# Substitutions in a nanobody against a Pseudomonas baseplate J/gp47 family protein

Target, a Pseudomonas baseplate J/gp47 family protein or one domain of it: QVVNPDGWLTQPGADSEPDSQLRLRVRNQFSAVNQYHTDAVYRAMISGFQGVRPDGVYFEHGAPRGPGSANAFVLFDAGVPADEYLEQINAYIRDQGNHGHGDDLQVFVMPETLHQVRVEIWPRANLSIEQRAELKTQVEQFIRAAFRESTASDYQPTLTYPQSRFSFSRLAEELHEQFPRLESLHFDNTDILSQLNIPRLQ

Starting nanobody, numbered sequentially like the target: EVQLVESGGGLVQAGGSLGLSCSASGLTYRPYQMGWYRQAPGKQREFVARIFLIGSTNYADTVKGRFTISRDNAKNTVYLQMNSLKPEDTAVYYCSSINRYGEDYWGQGTLVTVSS

Predicted starting complex, target first:
Amino acid sequence: QVVNPDGWLTQPGADSEPDSQLRLRVRNQFSAVNQYHTDAVYRAMISGFQGVRPDGVYFEHGAPRGPGSANAFVLFDAGVPADEYLEQINAYIRDQGNHGHGDDLQVFVMPETLHQVRVEIWPRANLSIEQRAELKTQVEQFIRAAFRESTASDYQPTLTYPQSRFSFSRLAEELHEQFPRLESLHFDNTDILSQLNIPRLQ
Amino acid sequence: EVQLVESGGGLVQAGGSLGLSCSASGLTYRPYQMGWYRQAPGKQREFVARIFLIGSTNYADTVKGRFTISRDNAKNTVYLQMNSLKPEDTAVYYCSSINRYGEDYWGQGTLVTVSS
Repeated sequence: QVVNPDGWLTQPGADSEPDSQLRLRVRNQFSAVNQYHTDAVYRAMISGFQGVRPDGVYFEHGAPRGPGSANAFVLFDAGVPADEYLEQINAYIRDQGNHGHGDDLQVFVMPETLHQVRVEIWPRANLSIEQRAELKTQVEQFIRAAFRESTASDYQPTLTYPQSRFSFSRLAEELHEQFPRLESLHFDNTDILSQLNIPRLQ
Repeated sequence: EVQLVESGGGLVQAGGSLGLSCSASGLTYRPYQMGWYRQAPGKQREFVARIFLIGSTNYADTVKGRFTISRDNAKNTVYLQMNSLKPEDTAVYYCSSINRYGEDYWGQGTLVTVSS
């Protein structure tokens, strides 16, 4: 909720909360805003390097390497960088952080998880053998593109992301939208709940 | 299976020196960095020193000038030369290894006791 005259920041939707819970929510929201400002500074520093987009930088807080530490996992545009490039980024951050702040932020490459995707498709009736084979290839290319693989085609599915749910039902919807020859399909997979990792194909 | 094995701990008089080593085996990815941490009784584990694959180093302020970290990349082994030891350096010393994906591995520790 907005309009607290005591100057608290509030979020809508918690009508039944007691005053102590509302104050806790405001404090937690304030902490998240402060954390966001710190993250924004580091995001700008890291994304200043070639091959790093701002939206490819993911933070891990909570002292992952001991008190005062934080990690940043980077999904690089062009695959896994050389160790020397990673050190260049980290050396820059250490140089910027050693002016008395005591921050211990370290950048790592976003780990990959490997997944097998199994799909059954039912093409429309009366497709030729060649048309059915073509559809199979198109479906495979679309799925490969969703998992960030290079393909010969320009399909633009919803991609896998870190810290996200990759929905096979949404992928199925997108396949039907893209391929009118596809009457039905069934994924043998459950949705992928990623953490600080990027789902890829095995 | 990844294993980190420390050696070289023991009892030493204040002002003395001691060398630790740690050998890593079973690694899928070579270490991006290796390092040493220590934990004194009743205290939290604290950073001591780290060394990156390309040779750059960091030290805790409490050990700068007295401790030297080095590594042998061919053997995946890290060393800690500890000079001018003080009773405050008494702790279990743990080796760590972190690859470029942030996966970390730890040894079981080696006890260093510095007597007055």

All structures and binding outcomes reported here were computed, and none was measured.

## Phe52 to Val, Ile54 to Arg and Gly102 to Lys

This triple mutant was predicted to lose much of its affinity relative to the starting nanobody, the initial reference. In CDR2, Val52 packed on target Glu87 in place of Arg94, while Arg54 left target Glu87 for a salt bridge with Glu84. In CDR3, Lys102 pressed against target Phe73 and Phe108, the latter only grazed by glycine. Binder Arg100 also gained a hydrogen bond to the backbone of target Pro81. The loss could not be assigned to any one substitution, and none was kept.

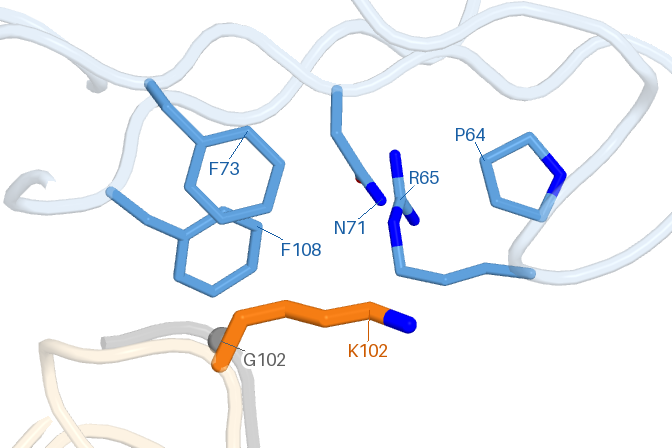
Gly102 to Lys near target Phe73 and Phe108, with the old residue in gray, the new one in orange and target residues in blue. These views use one predicted model apiece and draw its polar contacts as dashes; only those that persist from model to model count as bonds in the text.

## Tyr101 to Met

Predicted recognition of the target was far poorer than in the reference. Tyr101, in CDR3, had packed on both target Val109 and Pro111, where a strand runs into a loop. Methionine reached only Pro111, suggesting that its flexible, unbranched chain covered this nonpolar patch poorly.

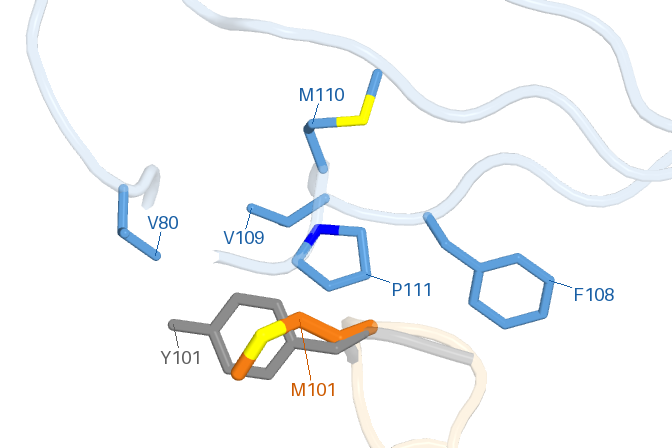
Tyr101 to Met beside target Val109, Met110 and Pro111.

## Tyr32 to His

With this CDR1 substitution, the binder was expected to bind more strongly, and the mutant became the reference. Tyrosine had packed on Leu86 and Glu87 of a target helix and hydrogen-bonded to Glu87 and Asn90. Histidine kept the bond to Asn90 and packed on that residue instead. The smaller polar ring may have fitted more comfortably, although the contacts alone did not explain the gain.

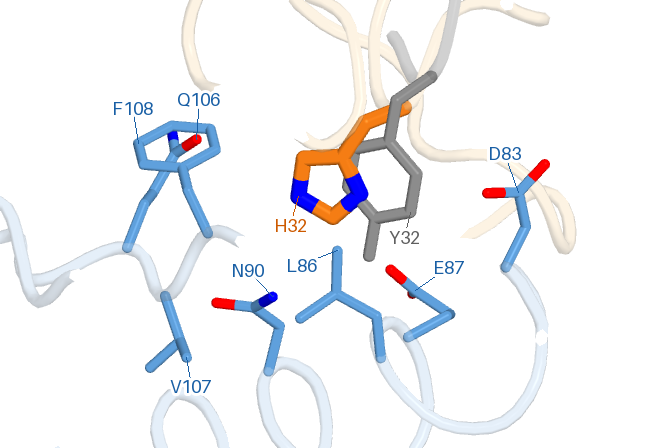
Tyr32 to His near target Leu86, Glu87 and Asn90.

## Phe52 to Tyr

The mutant was predicted to keep roughly the affinity of the reference and was not adopted. Both rings packed on target Arg94, so the added hydroxyl appeared to matter little. Elsewhere, binder His32 shifted its packing from target Asn90 to Leu86, and binder Arg50 no longer lay close to the like-charged target Arg65.

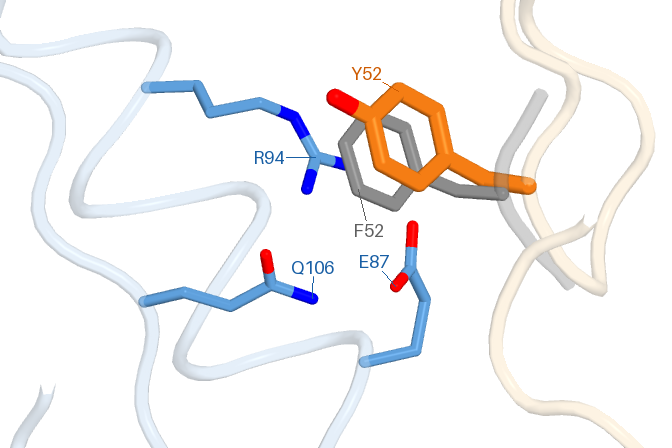
Phe52 to Tyr near target Glu87, Arg94 and Gln106.

## Gly102 to Trp

Computed recognition was much poorer than in the reference. Glycine had made only marginal contact with target Phe108, whereas tryptophan packed on target Pro64, Arg65, Phe73 and Phe108. That this extra contact did not help suggested that CDR3 needed either the space or the backbone freedom that glycine provides.

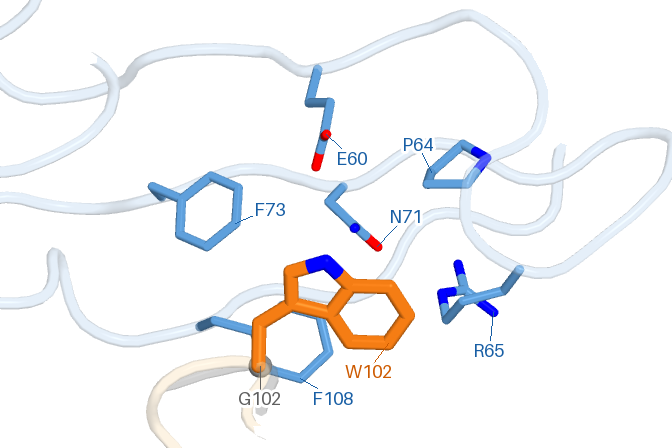
Gly102 to Trp among target Pro64, Arg65, Phe73 and Phe108.

## Leu53 to Tyr

This CDR2 substitution was predicted to make the nanobody bind less strongly. Leucine had packed on Asp83 of the target helix, but tyrosine found no stable contact, perhaps because its long, rigid ring could not settle there. Binder Phe52 gained packing on target Gln106, while binder His32 lost its packing on target Asn90.

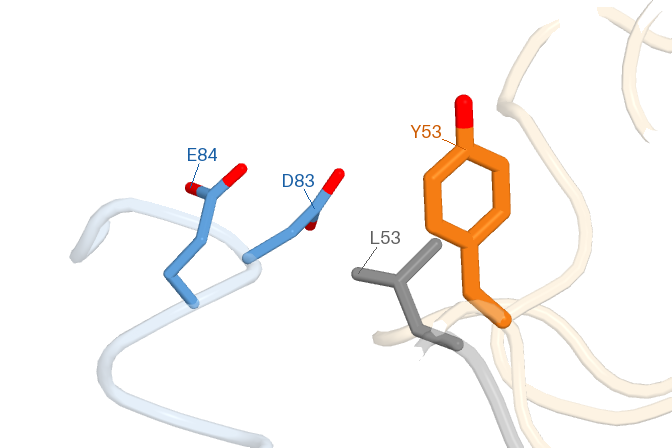
Leu53 to Tyr near target Asp83 and Glu84.

## Leu53 to Ile

The isoleucine mutant was expected to lose affinity relative to the reference. It preserved the packing on target Asp83 and added Glu87, and binder His32 gained packing on target Leu86. These contacts did not account for the loss; branching next to the backbone may have suited the loop less well than leucine's shape.

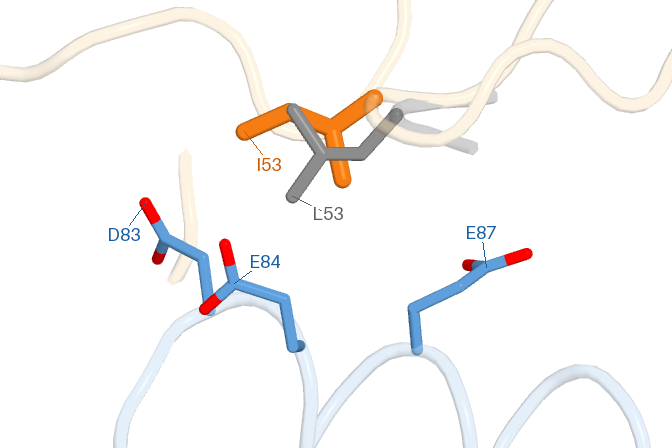
Leu53 to Ile near target Asp83, Glu84 and Glu87.

## Asn99 to Asp

Modelled recognition was poorer than in the reference. Both side chains at this CDR3 position only brushed target Phe108, so contacts offered no explanation. One possibility was that an added negative charge was unfavorable against a target surface already rich in acidic residues.

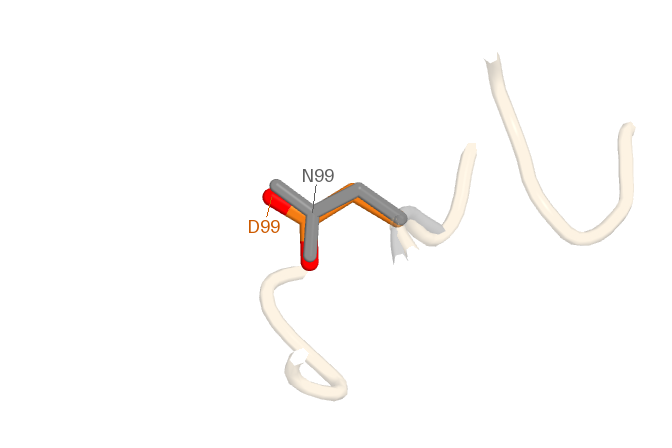
Asn99 to Asp, with no target residue close enough to be drawn.

## Arg100 to Lys

With lysine here, the binder was predicted to bind about as strongly, and arginine was retained. Both residues packed on target Val80 and Val109, formed a salt bridge with Asp83 and made a backbone-to-backbone hydrogen bond with Val109. Binder Ile98 also gained packing on target Arg65. A positive charge on a long aliphatic stem appeared to be sufficient at this CDR3 position.

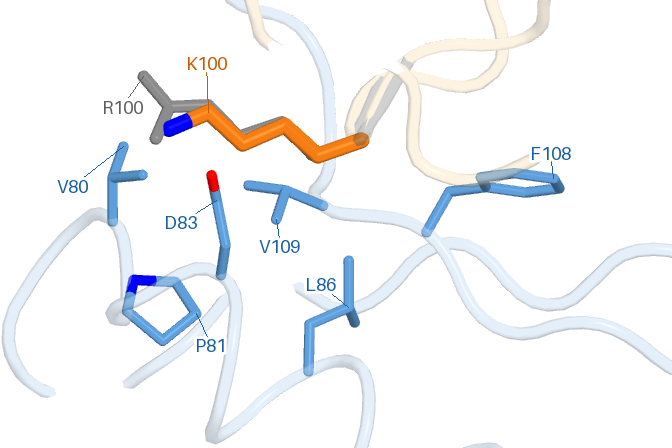
Arg100 to Lys near target Val80, Asp83 and Val109.

## Ser56 to Asn

The mutant was predicted to have lower affinity than the reference. Ser56, in CDR2, had hydrogen-bonded to target Arg94, whereas asparagine made only glancing contact with it. The longer side chain probably placed its polar group poorly for that bond.

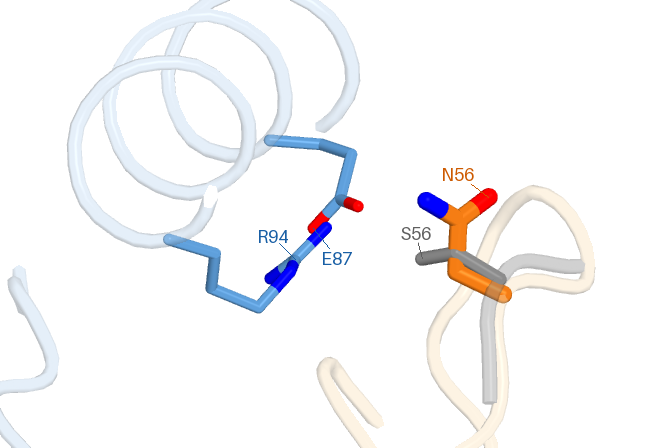
Ser56 to Asn near target Glu87 and Arg94.

## Ile98 to Phe

Predicted recognition fell below that of the reference. Isoleucine, in CDR3, had packed on Phe108 of a target strand; phenylalanine did so too and also reached target Arg65. Binder His32 moved its packing from target Asn90 to Leu86. No contact clearly explained the loss, though the ring may have been too bulky for the site.

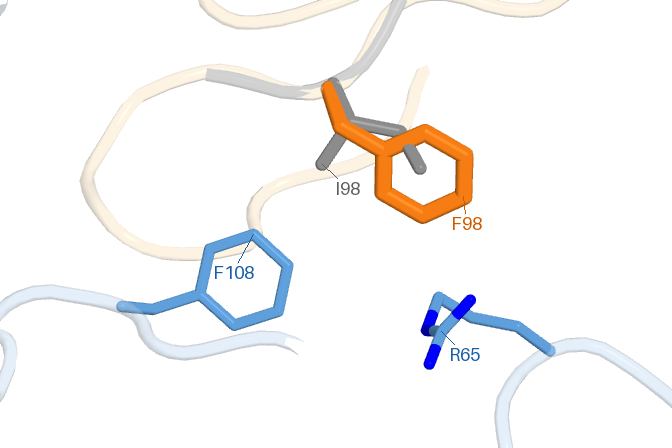
Ile98 to Phe beside target Arg65 and Phe108.

## Ile54 to Leu

This substitution was expected to strengthen binding, and the mutant, which also carried His32, became the reference. Both isomers packed on target Glu87, and the only new contact was between binder Ile98 and target Arg65. Removing the branch next to the backbone may have eased the CDR2 conformation, but the contacts left the cause open.

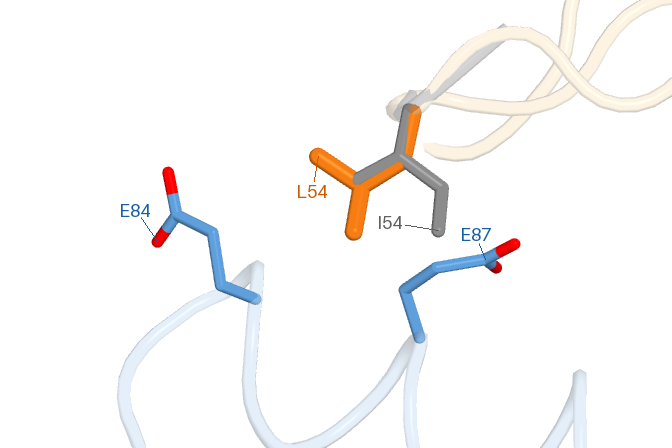
Ile54 to Leu near target Glu84 and Glu87.

## Gly102 to Ser

The mutant was predicted to lose much of the reference's affinity. It could not be placed on the target with confidence, so no contacts could be assigned to serine. Together with the tryptophan result and the lysine-containing triple mutant, this suggested that even a small side chain disturbed position 102, perhaps because the loop depended on glycine's backbone freedom.

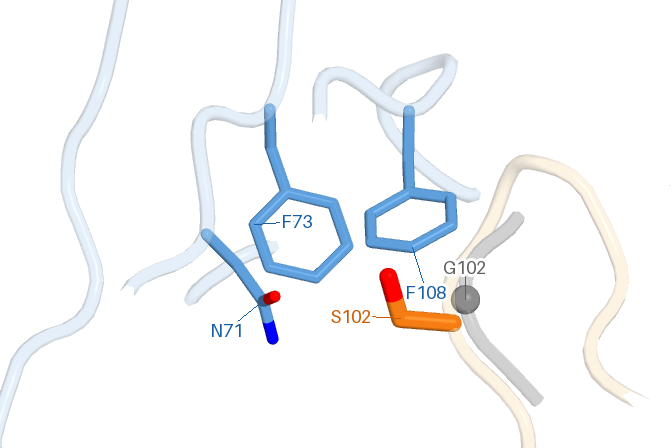
Gly102 to Ser, laid onto the earlier design's pose, near target Asn71, Phe73 and Phe108.

## Gln33 to Ile, Phe52 to Tyr and Leu54 to Gly

Computed recognition improved over the reference, and this triple mutant replaced it. In CDR1, Ile33 packed on target Gln106, to which glutamine had hydrogen-bonded. Tyr52 maintained the packing on target Arg94, and Gly54 exchanged side-chain packing on target Glu87 for a backbone hydrogen bond to it.

Neighboring binder residues also adjusted. His32 gave up packing on target Asn90 to pack on and hydrogen-bond to Asp83, Leu53 reached target Glu87, and Arg50 was no longer close to target Arg65. Phe52 to Tyr had been neutral alone in an earlier background, but the gain could not be credited to any single substitution.

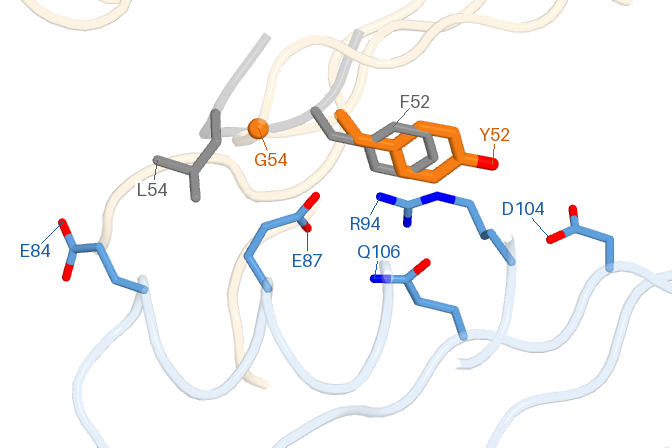
Phe52 to Tyr and Leu54 to Gly near target Glu87, Arg94 and Gln106.

## Tyr52 to Gly

With glycine at position 52, the binder was predicted to bind less strongly. Tyrosine's packing on target Arg94 gave way to faint contact with Glu87 and Arg94. Binder His32 moved from target Asp83 to Glu87 and Asn90, binder Arg100 lost its packing on target Val109, and binder Arg50 again approached target Arg65. The ring therefore seemed both to cover Arg94 and to help position the rest of the interface.

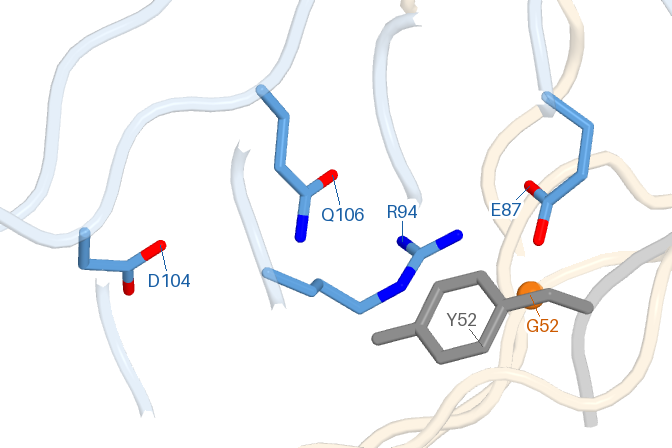
Tyr52 to Gly near target Glu87, Arg94 and Gln106.

## Tyr101 to Leu

The mutant was expected to keep about the affinity of the reference and was not adopted. Tyrosine had packed on target Val109, Met110 and Pro111. Leucine lost Met110 but held the other two, while binder Arg100 lost its packing on target Val80. Compared with methionine, tried in an earlier background, this suggested that covering both Val109 and Pro111 mattered more than aromaticity.

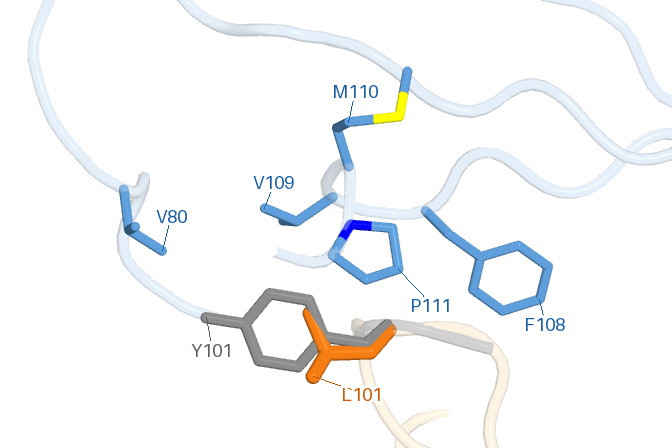
Tyr101 to Leu beside target Val109, Met110 and Pro111.

## The final design and the target's preferences

The best design carried four substitutions: Tyr32 to His, Gln33 to Ile, Phe52 to Tyr and Ile54 to Gly, the last by way of leucine. It was predicted to bind far better than the starting nanobody, with a confidently modelled interface.

Final sequence: EVQLVESGGGLVQAGGSLGLSCSASGLTYRPHIMGWYRQAPGKQREFVARIYLGGSTNYADTVKGRFTISRDNAKNTVYLQMNSLKPEDTAVYYCSSINRYGEDYWGQGTLVTVSS

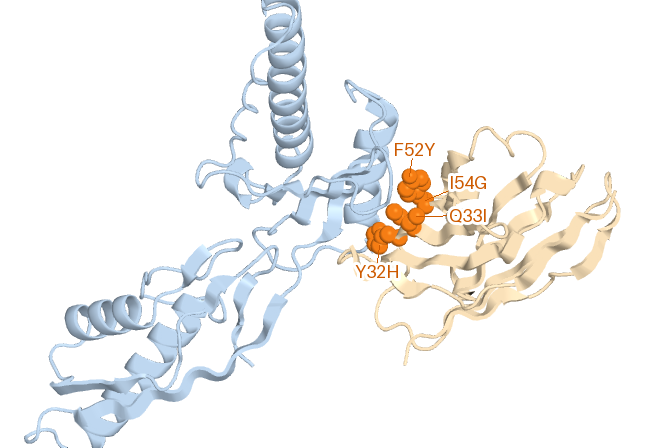
The final complex, with the target in pale blue, the binder in pale orange and the side chains that differ from the start as orange spheres.

Along the target's acidic helix, the predictions favored His32 and Leu53 against Asp83, and a long, positively charged residue at binder position 100 that bridged to Asp83 while its backbone paired with Val109. Binder Arg30 and Arg50, never varied, formed salt bridges with target Glu84 and Asp104, respectively. Target Arg94 was best served by an aromatic ring at binder position 52 and a hydrogen bond from Ser56. Gly54 at target Glu87 and Ile33 at target Gln106 were favored as part of a combination.

On the target's nonpolar strand and adjoining loop, the predictions favored Ile98 against Phe108, and tyrosine or leucine at binder position 101 spanning Val109 and Pro111. They argued most strongly against replacing binder Gly102 or placing methionine at 101, and also against glycine at 52, tyrosine or isoleucine at 53, asparagine at 56, phenylalanine at 98 and aspartate at 99. Additional contact alone was no reliable guide to better predicted binding.